A methionine on one helix of the rice protein Os12g0186600 (Oryza sativa subsp. japonica) stood out in the binding site, where side chains from both helices of a 63-residue minibinder met around it.

Target sequence: MRELVAGNEMQRRGLEHRMSELEGHMIDICGSLRTSFTSLHQLAGECSVTTTIPAHPDEFSLTSSLVELATAMEEITSKHAARIGEETSNGIYTGACHVLACMRLAYPDLDLKKALDLGAADDARKDTMEEVGDLGESVLPLFEE

Starting binder sequence: QSPHSSFIRYLKTAVTNIQKLIPRRASGDDDDDDEEEEEELAEKAEKSLEAAIEALREFIKSL

Co-folded model of the target and the binder:
Amino acid sequence: MRELVAGNEMQRRGLEHRMSELEGHMIDICGSLRTSFTSLHQLAGECSVTTTIPAHPDEFSLTSSLVELATAMEEITSKHAARIGEETSNGIYTGACHVLACMRLAYPDLDLKKALDLGAADDARKDTMEEVGDLGESVLPLFEE
Amino acid sequence: QSPHSSFIRYLKTAVTNIQKLIPRRASGDDDDDDEEEEEELAEKAEKSLEAAIEALREFIKSL
């Protein structure tokens, strides 16, 4: 009496209820994930880290973008060190070129290559660096930028 | 734990929990016990994301 038809209908309704609950959970987590991704993307931008914004945000694409963000944030120390090294090298090159140009203009007969080779590994350069330190500071305002 | 390390940990935890939640059930027979686990994973993922956001804010303050 029960159960042949009524039992199948009860099972079907139970499955439909579980599917509706699963869909509800997926909608909720997707909404939370979109909100959290937006916050994380904005905050990562303050650290100069940019991640892919999915054209069609769903759980899979947003999770992939979060993995990308985690990888980029793990690399931030290496990127920061490389950027400092590049900026330092550029400043050193520019400053050296300004001084060399001034010396070529003031002393056109000076062999700048020979002078640089002589000073490259000499302890006397340490003493000379101390002697010209104040001059070095007074020259900084003469350089552009 | 530094805020940077905490951020990475919380973010990776959230990703792991969400990836376990994504259904790929085609025909299996073990889907009844999973509903409670799925609800736990969703809650853990949401908490982990909130913790990650806070850790990233703390990291930014430390810069």

This residue, target Met73, lay toward one end of a long helical surface. The binder's first helix ran mainly along target residues Glu59 to Glu74, and its second along Arg18 to Cys47. All structures, and the direction of every change in binding, were computed and were not checked by measurement. Each trial altered the current lead, initially the starting binder, and replacements were kept only if the variant ranked higher.

Trial 1, R57L+F59M, changed the end of the second helix, where binder Arg57 rested on target Leu43 and binder Phe59 on target Cys47 and Met73. The variant ranked far lower, and no reliable complex was obtained. Loss of the aromatic ring between two sulfur-containing side chains may have mattered, but the two replacements could not be separated.

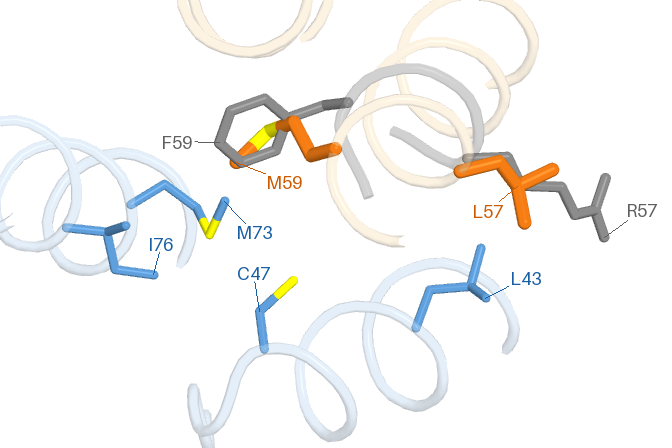
R57L+F59M beside target Leu43, Cys47 and Met73, with old side chains in gray, new ones in orange and target residues in blue. Dashes in these pictures mark polar contacts in a single prediction; the text goes by what most predictions agree on, which may be fewer bonds.

In trial 2, E46Q replaced a second-helix glutamate that lay against target Ile29 and Ser32 and hydrogen-bonded to the serine. It was predicted to impair binding severely, leaving the binder's placement uncertain. Glutamine can also form hydrogen bonds, so the lost charge may have mattered in this design, although the contacts did not show why.

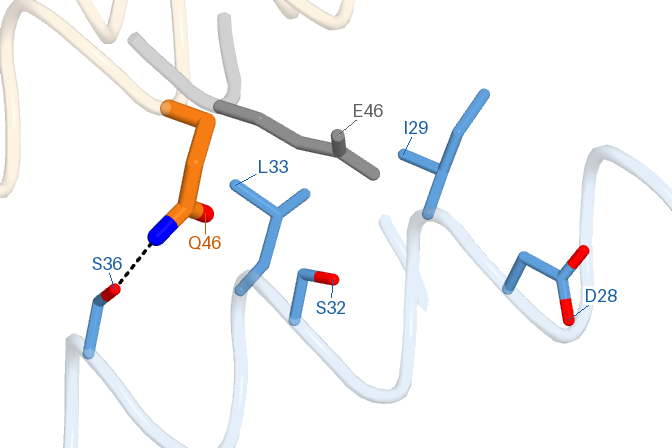
E46Q near target Ile29, Ser32 and Leu33.

Trial 3 introduced E35H in the second helix, where binder Glu35 sat close to the like charge of target Glu21. The result was a much poorer predicted binder with no dependable bound structure. Removing a repulsion would ordinarily be favorable, so the contacts left this outcome unexplained.

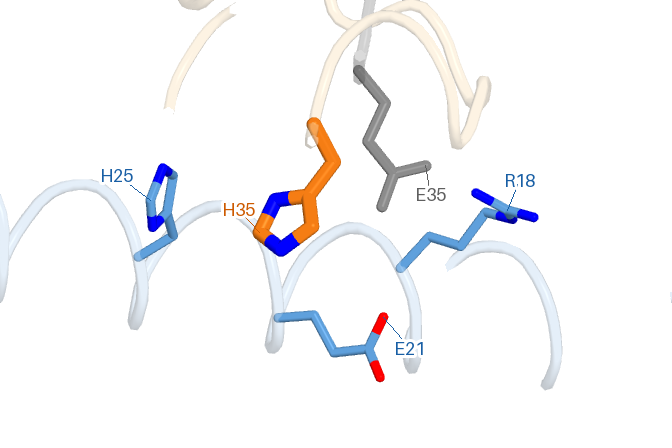
E35H with target Arg18, Glu21 and His25.

H4M+L11I, in trial 4, altered the first helix. Binder His4 touched target Met73 and hydrogen-bonded to its backbone, while binder Leu11 nestled among target Leu66, Leu69 and Ala70. The pair ranked far lower and could not be placed with confidence. Methionine cannot reproduce the histidine's hydrogen bond, and isoleucine branches closer to the backbone than leucine; either difference could have been responsible.

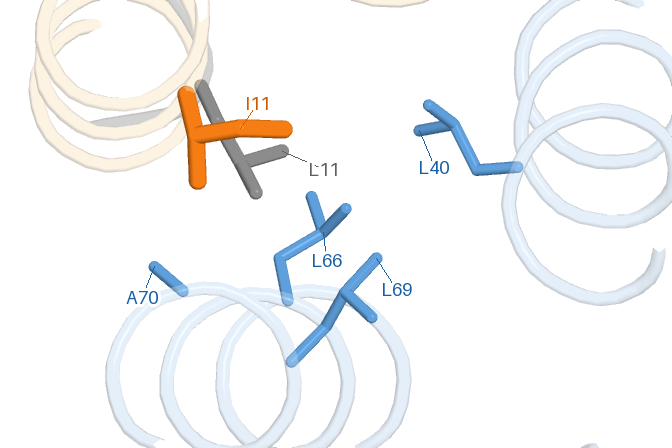
L11I among target Leu40, Leu66, Leu69 and Ala70.

Trial 5 was V15S+E46Q. Binder Val15, in the first helix, contacted target Thr63, Leu66 and Val67, and binder Glu46 met target Ile29 and Ser32. Predicted binding was greatly impaired, and no clear arrangement emerged. Serine offers little to a nonpolar patch, but E46Q alone had already had this effect, so the cost of V15S remained unknown.

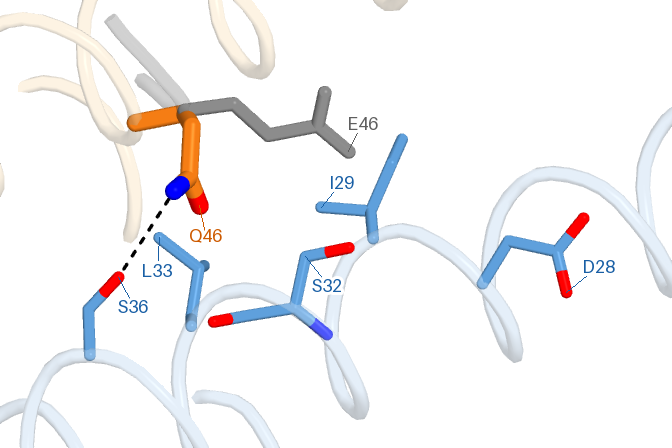
E46Q facing target Ile29, Ser32 and Ser36.

In trial 6, D32E lengthened an acidic side chain at the start of the second helix that formed a salt bridge with target Arg18. The modelled interface improved, and this variant became the current lead. Binder Glu32 kept the same salt bridge. Its extra methylene may have eased the pairing, or glutamate's stronger helical preference may have steadied the helix.

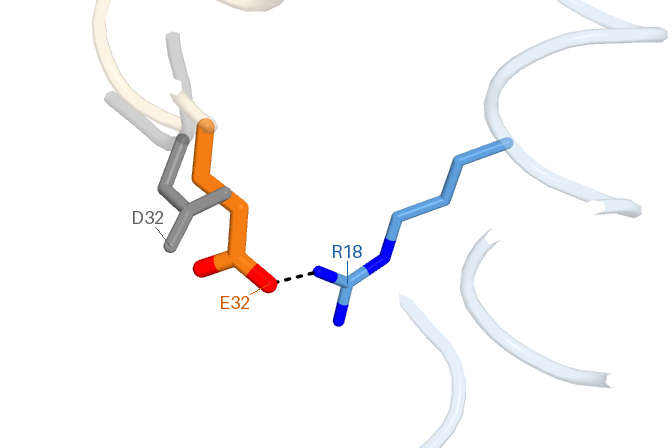
D32E beside target Arg18.

Trial 7, A42L, enlarged a second-helix alanine that only grazed target Ile29. It ranked lower than the current lead. Binder Leu42 now pressed on Ile29, but binder Ile18 shifted from target Leu33 to Glu59 and Leu62, and binder Arg25 left target Met26. The added bulk apparently gained a local contact at the expense of neighboring packing.

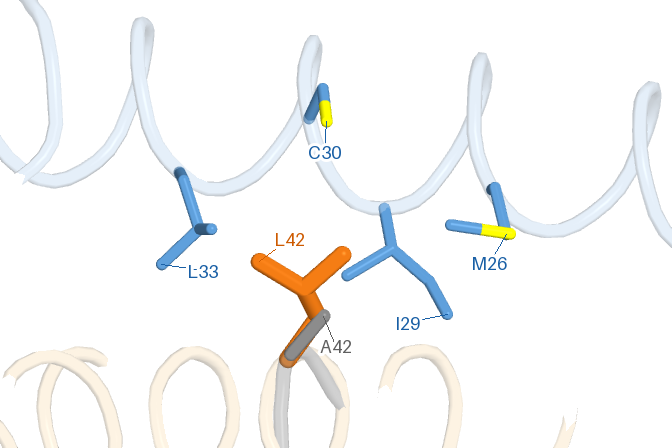
A42L near target Met26, Ile29 and Leu33, with the old binder superimposed on the new pose.

Trial 8 brought H4R+V15W into the first helix. In the current lead, binder His4 hydrogen-bonded to target Thr77 as well as the Met73 backbone, and binder Val15 touched target Thr63 and Val67. This was a far poorer predicted binder, without a trustworthy pose. Tryptophan may have been too large for the valine's space, or arginine too long to preserve the hydrogen bonds.

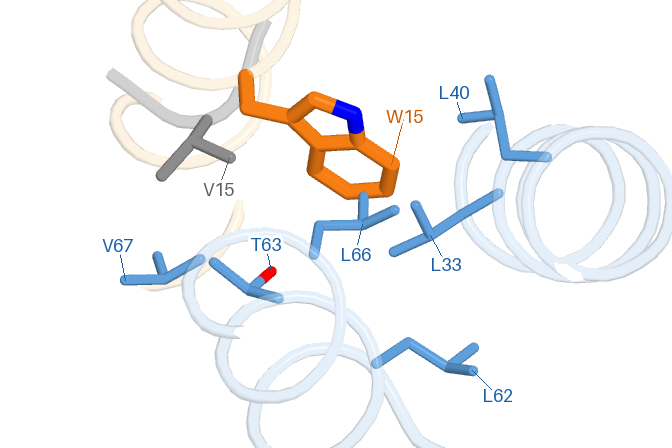
V15W near target Thr63, Leu66 and Val67, with the variant superimposed on the earlier design's pose.

A42L+I53V followed in trial 9, both in the second helix. Binder Ala42 scarcely reached target Ile29, whereas binder Ile53 lay on target Ser36, Ser39 and Leu40. The modelled interface deteriorated. Binder Val53 retained those partners, and Leu42 met target Met26. As in trial 7, binder Ile18 lost target Leu33 and binder Arg25 lost target Met26, suggesting that the leucine was again disruptive.

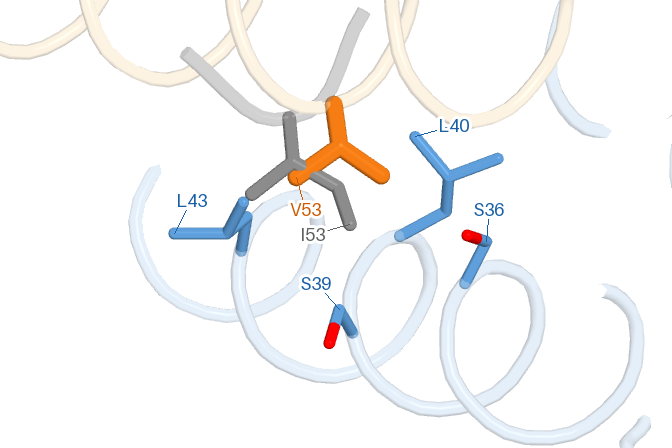
I53V against target Ser36, Ser39 and Leu40.

Trial 10, R25Y+A45Y, placed a tyrosine in each helix. Binder Arg25 had touched target Met26 and formed a salt bridge with target Glu59, while binder Ala45 had only brushed target Ile29. The variant ranked higher and became the current lead, carrying D32E with it. Binder Tyr25 spread over target Leu22, His25, Met26 and Ile29, and binder Tyr45 and Leu21 also settled on Ile29. Broad aromatic coverage of this largely nonpolar patch probably outweighed the loss of the salt bridge and of some packing elsewhere, although neither tyrosine was tested alone.

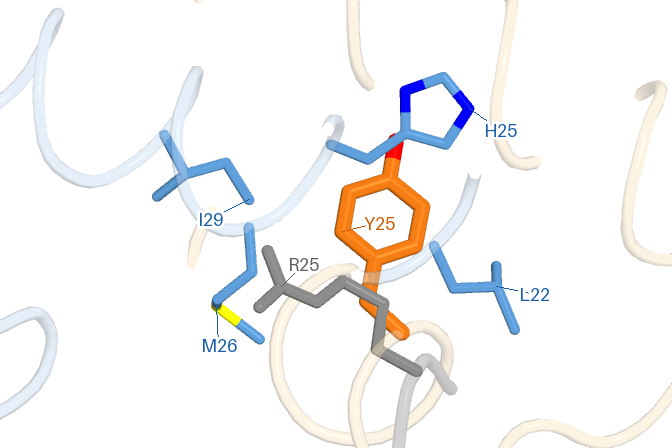
R25Y with target Leu22, His25, Met26 and Ile29, the old binder overlaid on the new pose.

In trial 11, V15I added a methyl group to binder Val15, which by then rested only on target Leu66. The ranking was essentially unchanged, and valine was retained. Binder Ile15 reached target Val67 as well, so the site seemed to have room for a slightly larger aliphatic residue without rewarding it.

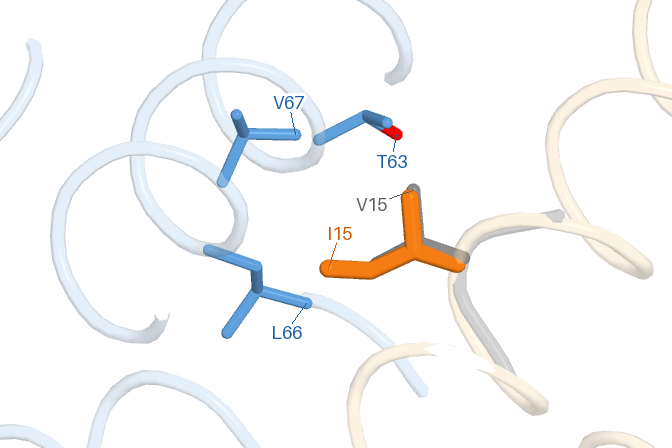
V15I alongside target Thr63, Leu66 and Val67.

Trial 12 tested H4F. Binder His4 lay against target Met73 and Thr77, hydrogen-bonding to both. The modelled interface deteriorated sharply. Phenylalanine still touched Met73 but made neither bond, while binder Phe7 lost target Leu40 and Leu69, and binder Ile8 lost target Ala70. The histidine's polar ring therefore appeared to hold this end of the first helix in position for nonpolar packing.

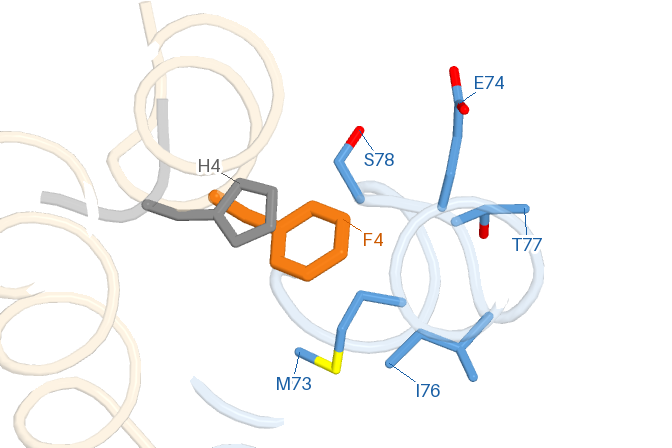
H4F next to target Met73, Glu74 and Thr77.

Trial 13 was I22L+E46Q. Binder Ile22, in the first helix, contacted target Met26, Glu59 and Phe60, while binder Glu46 no longer had a consistent partner. Predicted binding stayed about level, and the pair was not kept. Binder Leu22 preserved those contacts and added target Ile29, and Gln46 just skimmed target Ser32. The contrast with trial 2 suggested that the glutamate mattered less once it had left the interface, though compensation by I22L could not be excluded.

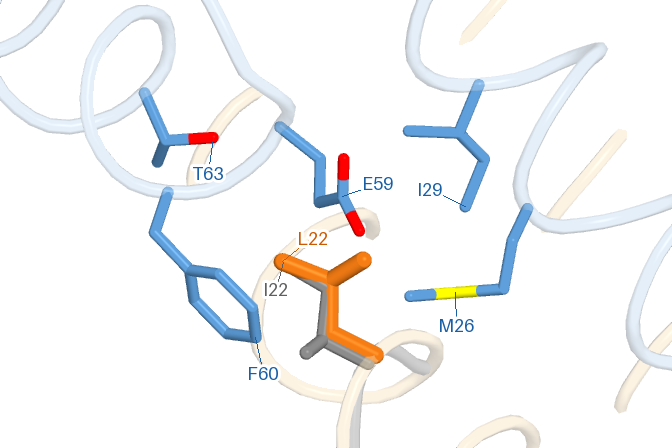
I22L among target Met26, Ile29, Glu59 and Phe60.

I8L+L56Q, in trial 14, changed both helices. Binder Ile8 sat on target Ala70, Met73 and Glu74, and binder Leu56 on target Leu43. Together the replacements were predicted to impair binding. Both new residues kept the old partners, and Gln56 also reached target Met73, but binder Phe7, Val15 and Ile22 lost target Leu40, Leu66 and Met26, respectively. A polar amide in nonpolar surroundings, or altered branching at position 8, may have shifted the helices.

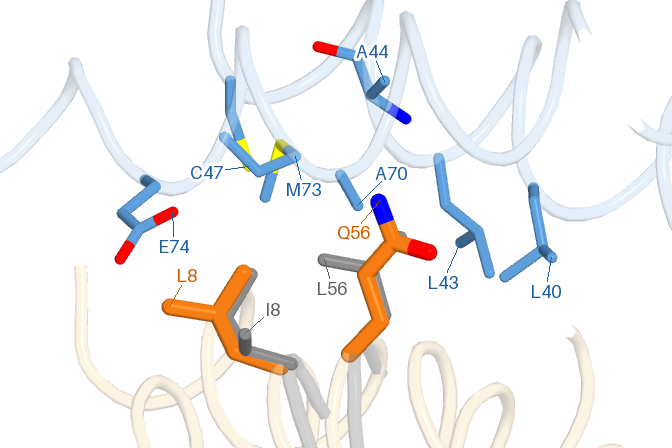
I8L+L56Q with target Leu43, Ala70, Met73 and Glu74.

Trial 15, F59Y, added a hydroxyl to the binder ring lying against target Cys47 and Met73. The variant ranked about equal to the current lead, which stayed in place. Tyrosine kept both contacts, consistent with the ring doing the work and the hydroxyl contributing little.

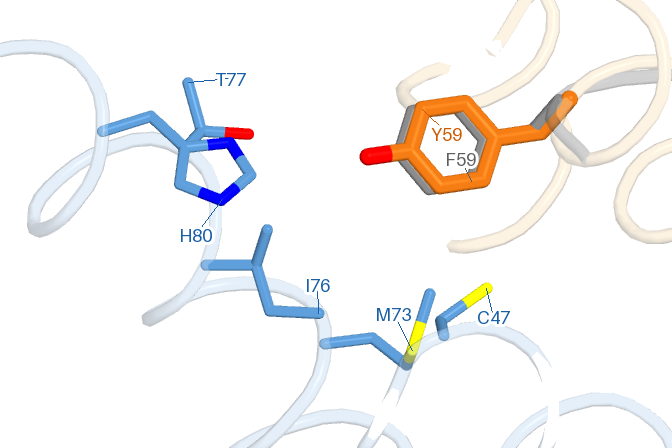
F59Y near target Cys47, Met73 and Thr77.

In trial 16, H4F+I18L altered the binder histidine bonded to target Met73 and Thr77, and a first-helix isoleucine touching target Leu33. A much poorer predicted binder resulted, with its position on the target unresolved. H4F alone had been strongly unfavorable, so little could be inferred about I18L.

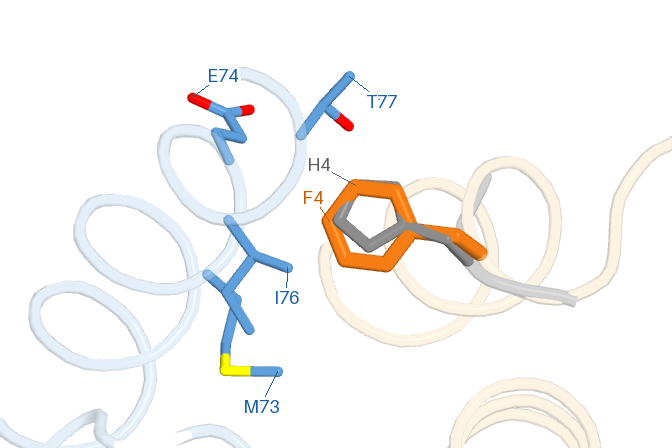
H4F beside target Met73, Ile76 and Thr77.

Trial 17 introduced I8V+I22Y in the first helix. Binder Ile8 contacted target Ala70, Met73 and Glu74, and binder Ile22 contacted target Met26, Glu59 and Phe60. The variant ranked far lower. Binder Val8 no longer reached target Ala70, while Tyr22 touched target Ile29 and Glu59 but gave up Met26 and Phe60. Valine may have underfilled one site, tyrosine may have crowded the other, or both.

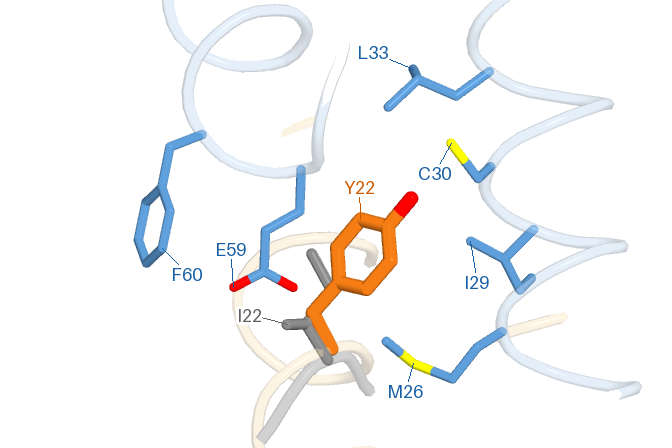
I22Y near target Met26, Ile29, Glu59 and Phe60.

The best design overall was that of trial 10, D32E+R25Y+A45Y, which ranked far higher than the starting binder and had a confidently modelled interface.

Final binder sequence: QSPHSSFIRYLKTAVTNIQKLIPRYASGDDDEDDEEEEEELAEKYEKSLEAAIEALREFIKSL

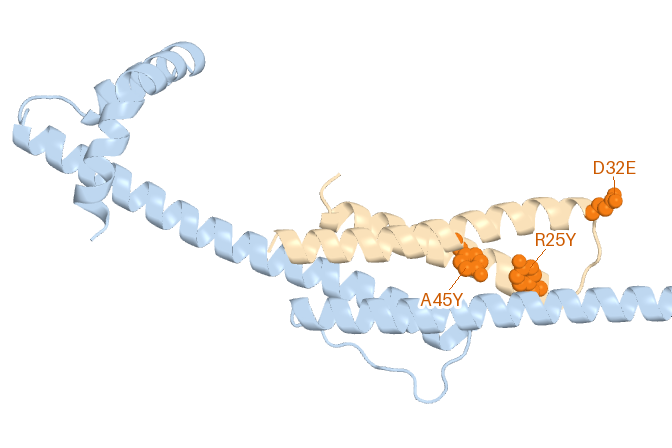
The whole final complex, with the target in pale blue, the binder in pale orange and the side chains of D32E+R25Y+A45Y as orange spheres.

Taken together, the predictions favored a long nonpolar binding face with a polar anchor, binder His4, hydrogen-bonded to target Thr77 and the Met73 backbone. Binder Phe7, Ile8 and an aromatic residue at 59, either phenylalanine or tyrosine, surrounded that methionine, and binder Lys12 paired with target Glu74. Aliphatic side chains at binder positions 11, 15, 18, 22, 49, 53, 56 and 60 carried much of the remaining packing, with valine or isoleucine acceptable at 15. Tyrosines at 25 and 45 were favored as a pair over the patch around target Ile29. Glutamate was preferred to aspartate at 32, although in the final model target Arg18 bonded to the backbone of binder loop residue Asp29 instead.

The predictions disfavored phenylalanine at binder position 4 and leucine at 42 and, in the starting design, histidine at 35 and glutamine at 46. Large aromatics at 15 or 22 and polar residues at 15 or 56 appeared only in lower-ranked pairs, making them suspect on weaker evidence. An added contact was no guarantee of better predicted binding, particularly when it displaced packing nearby.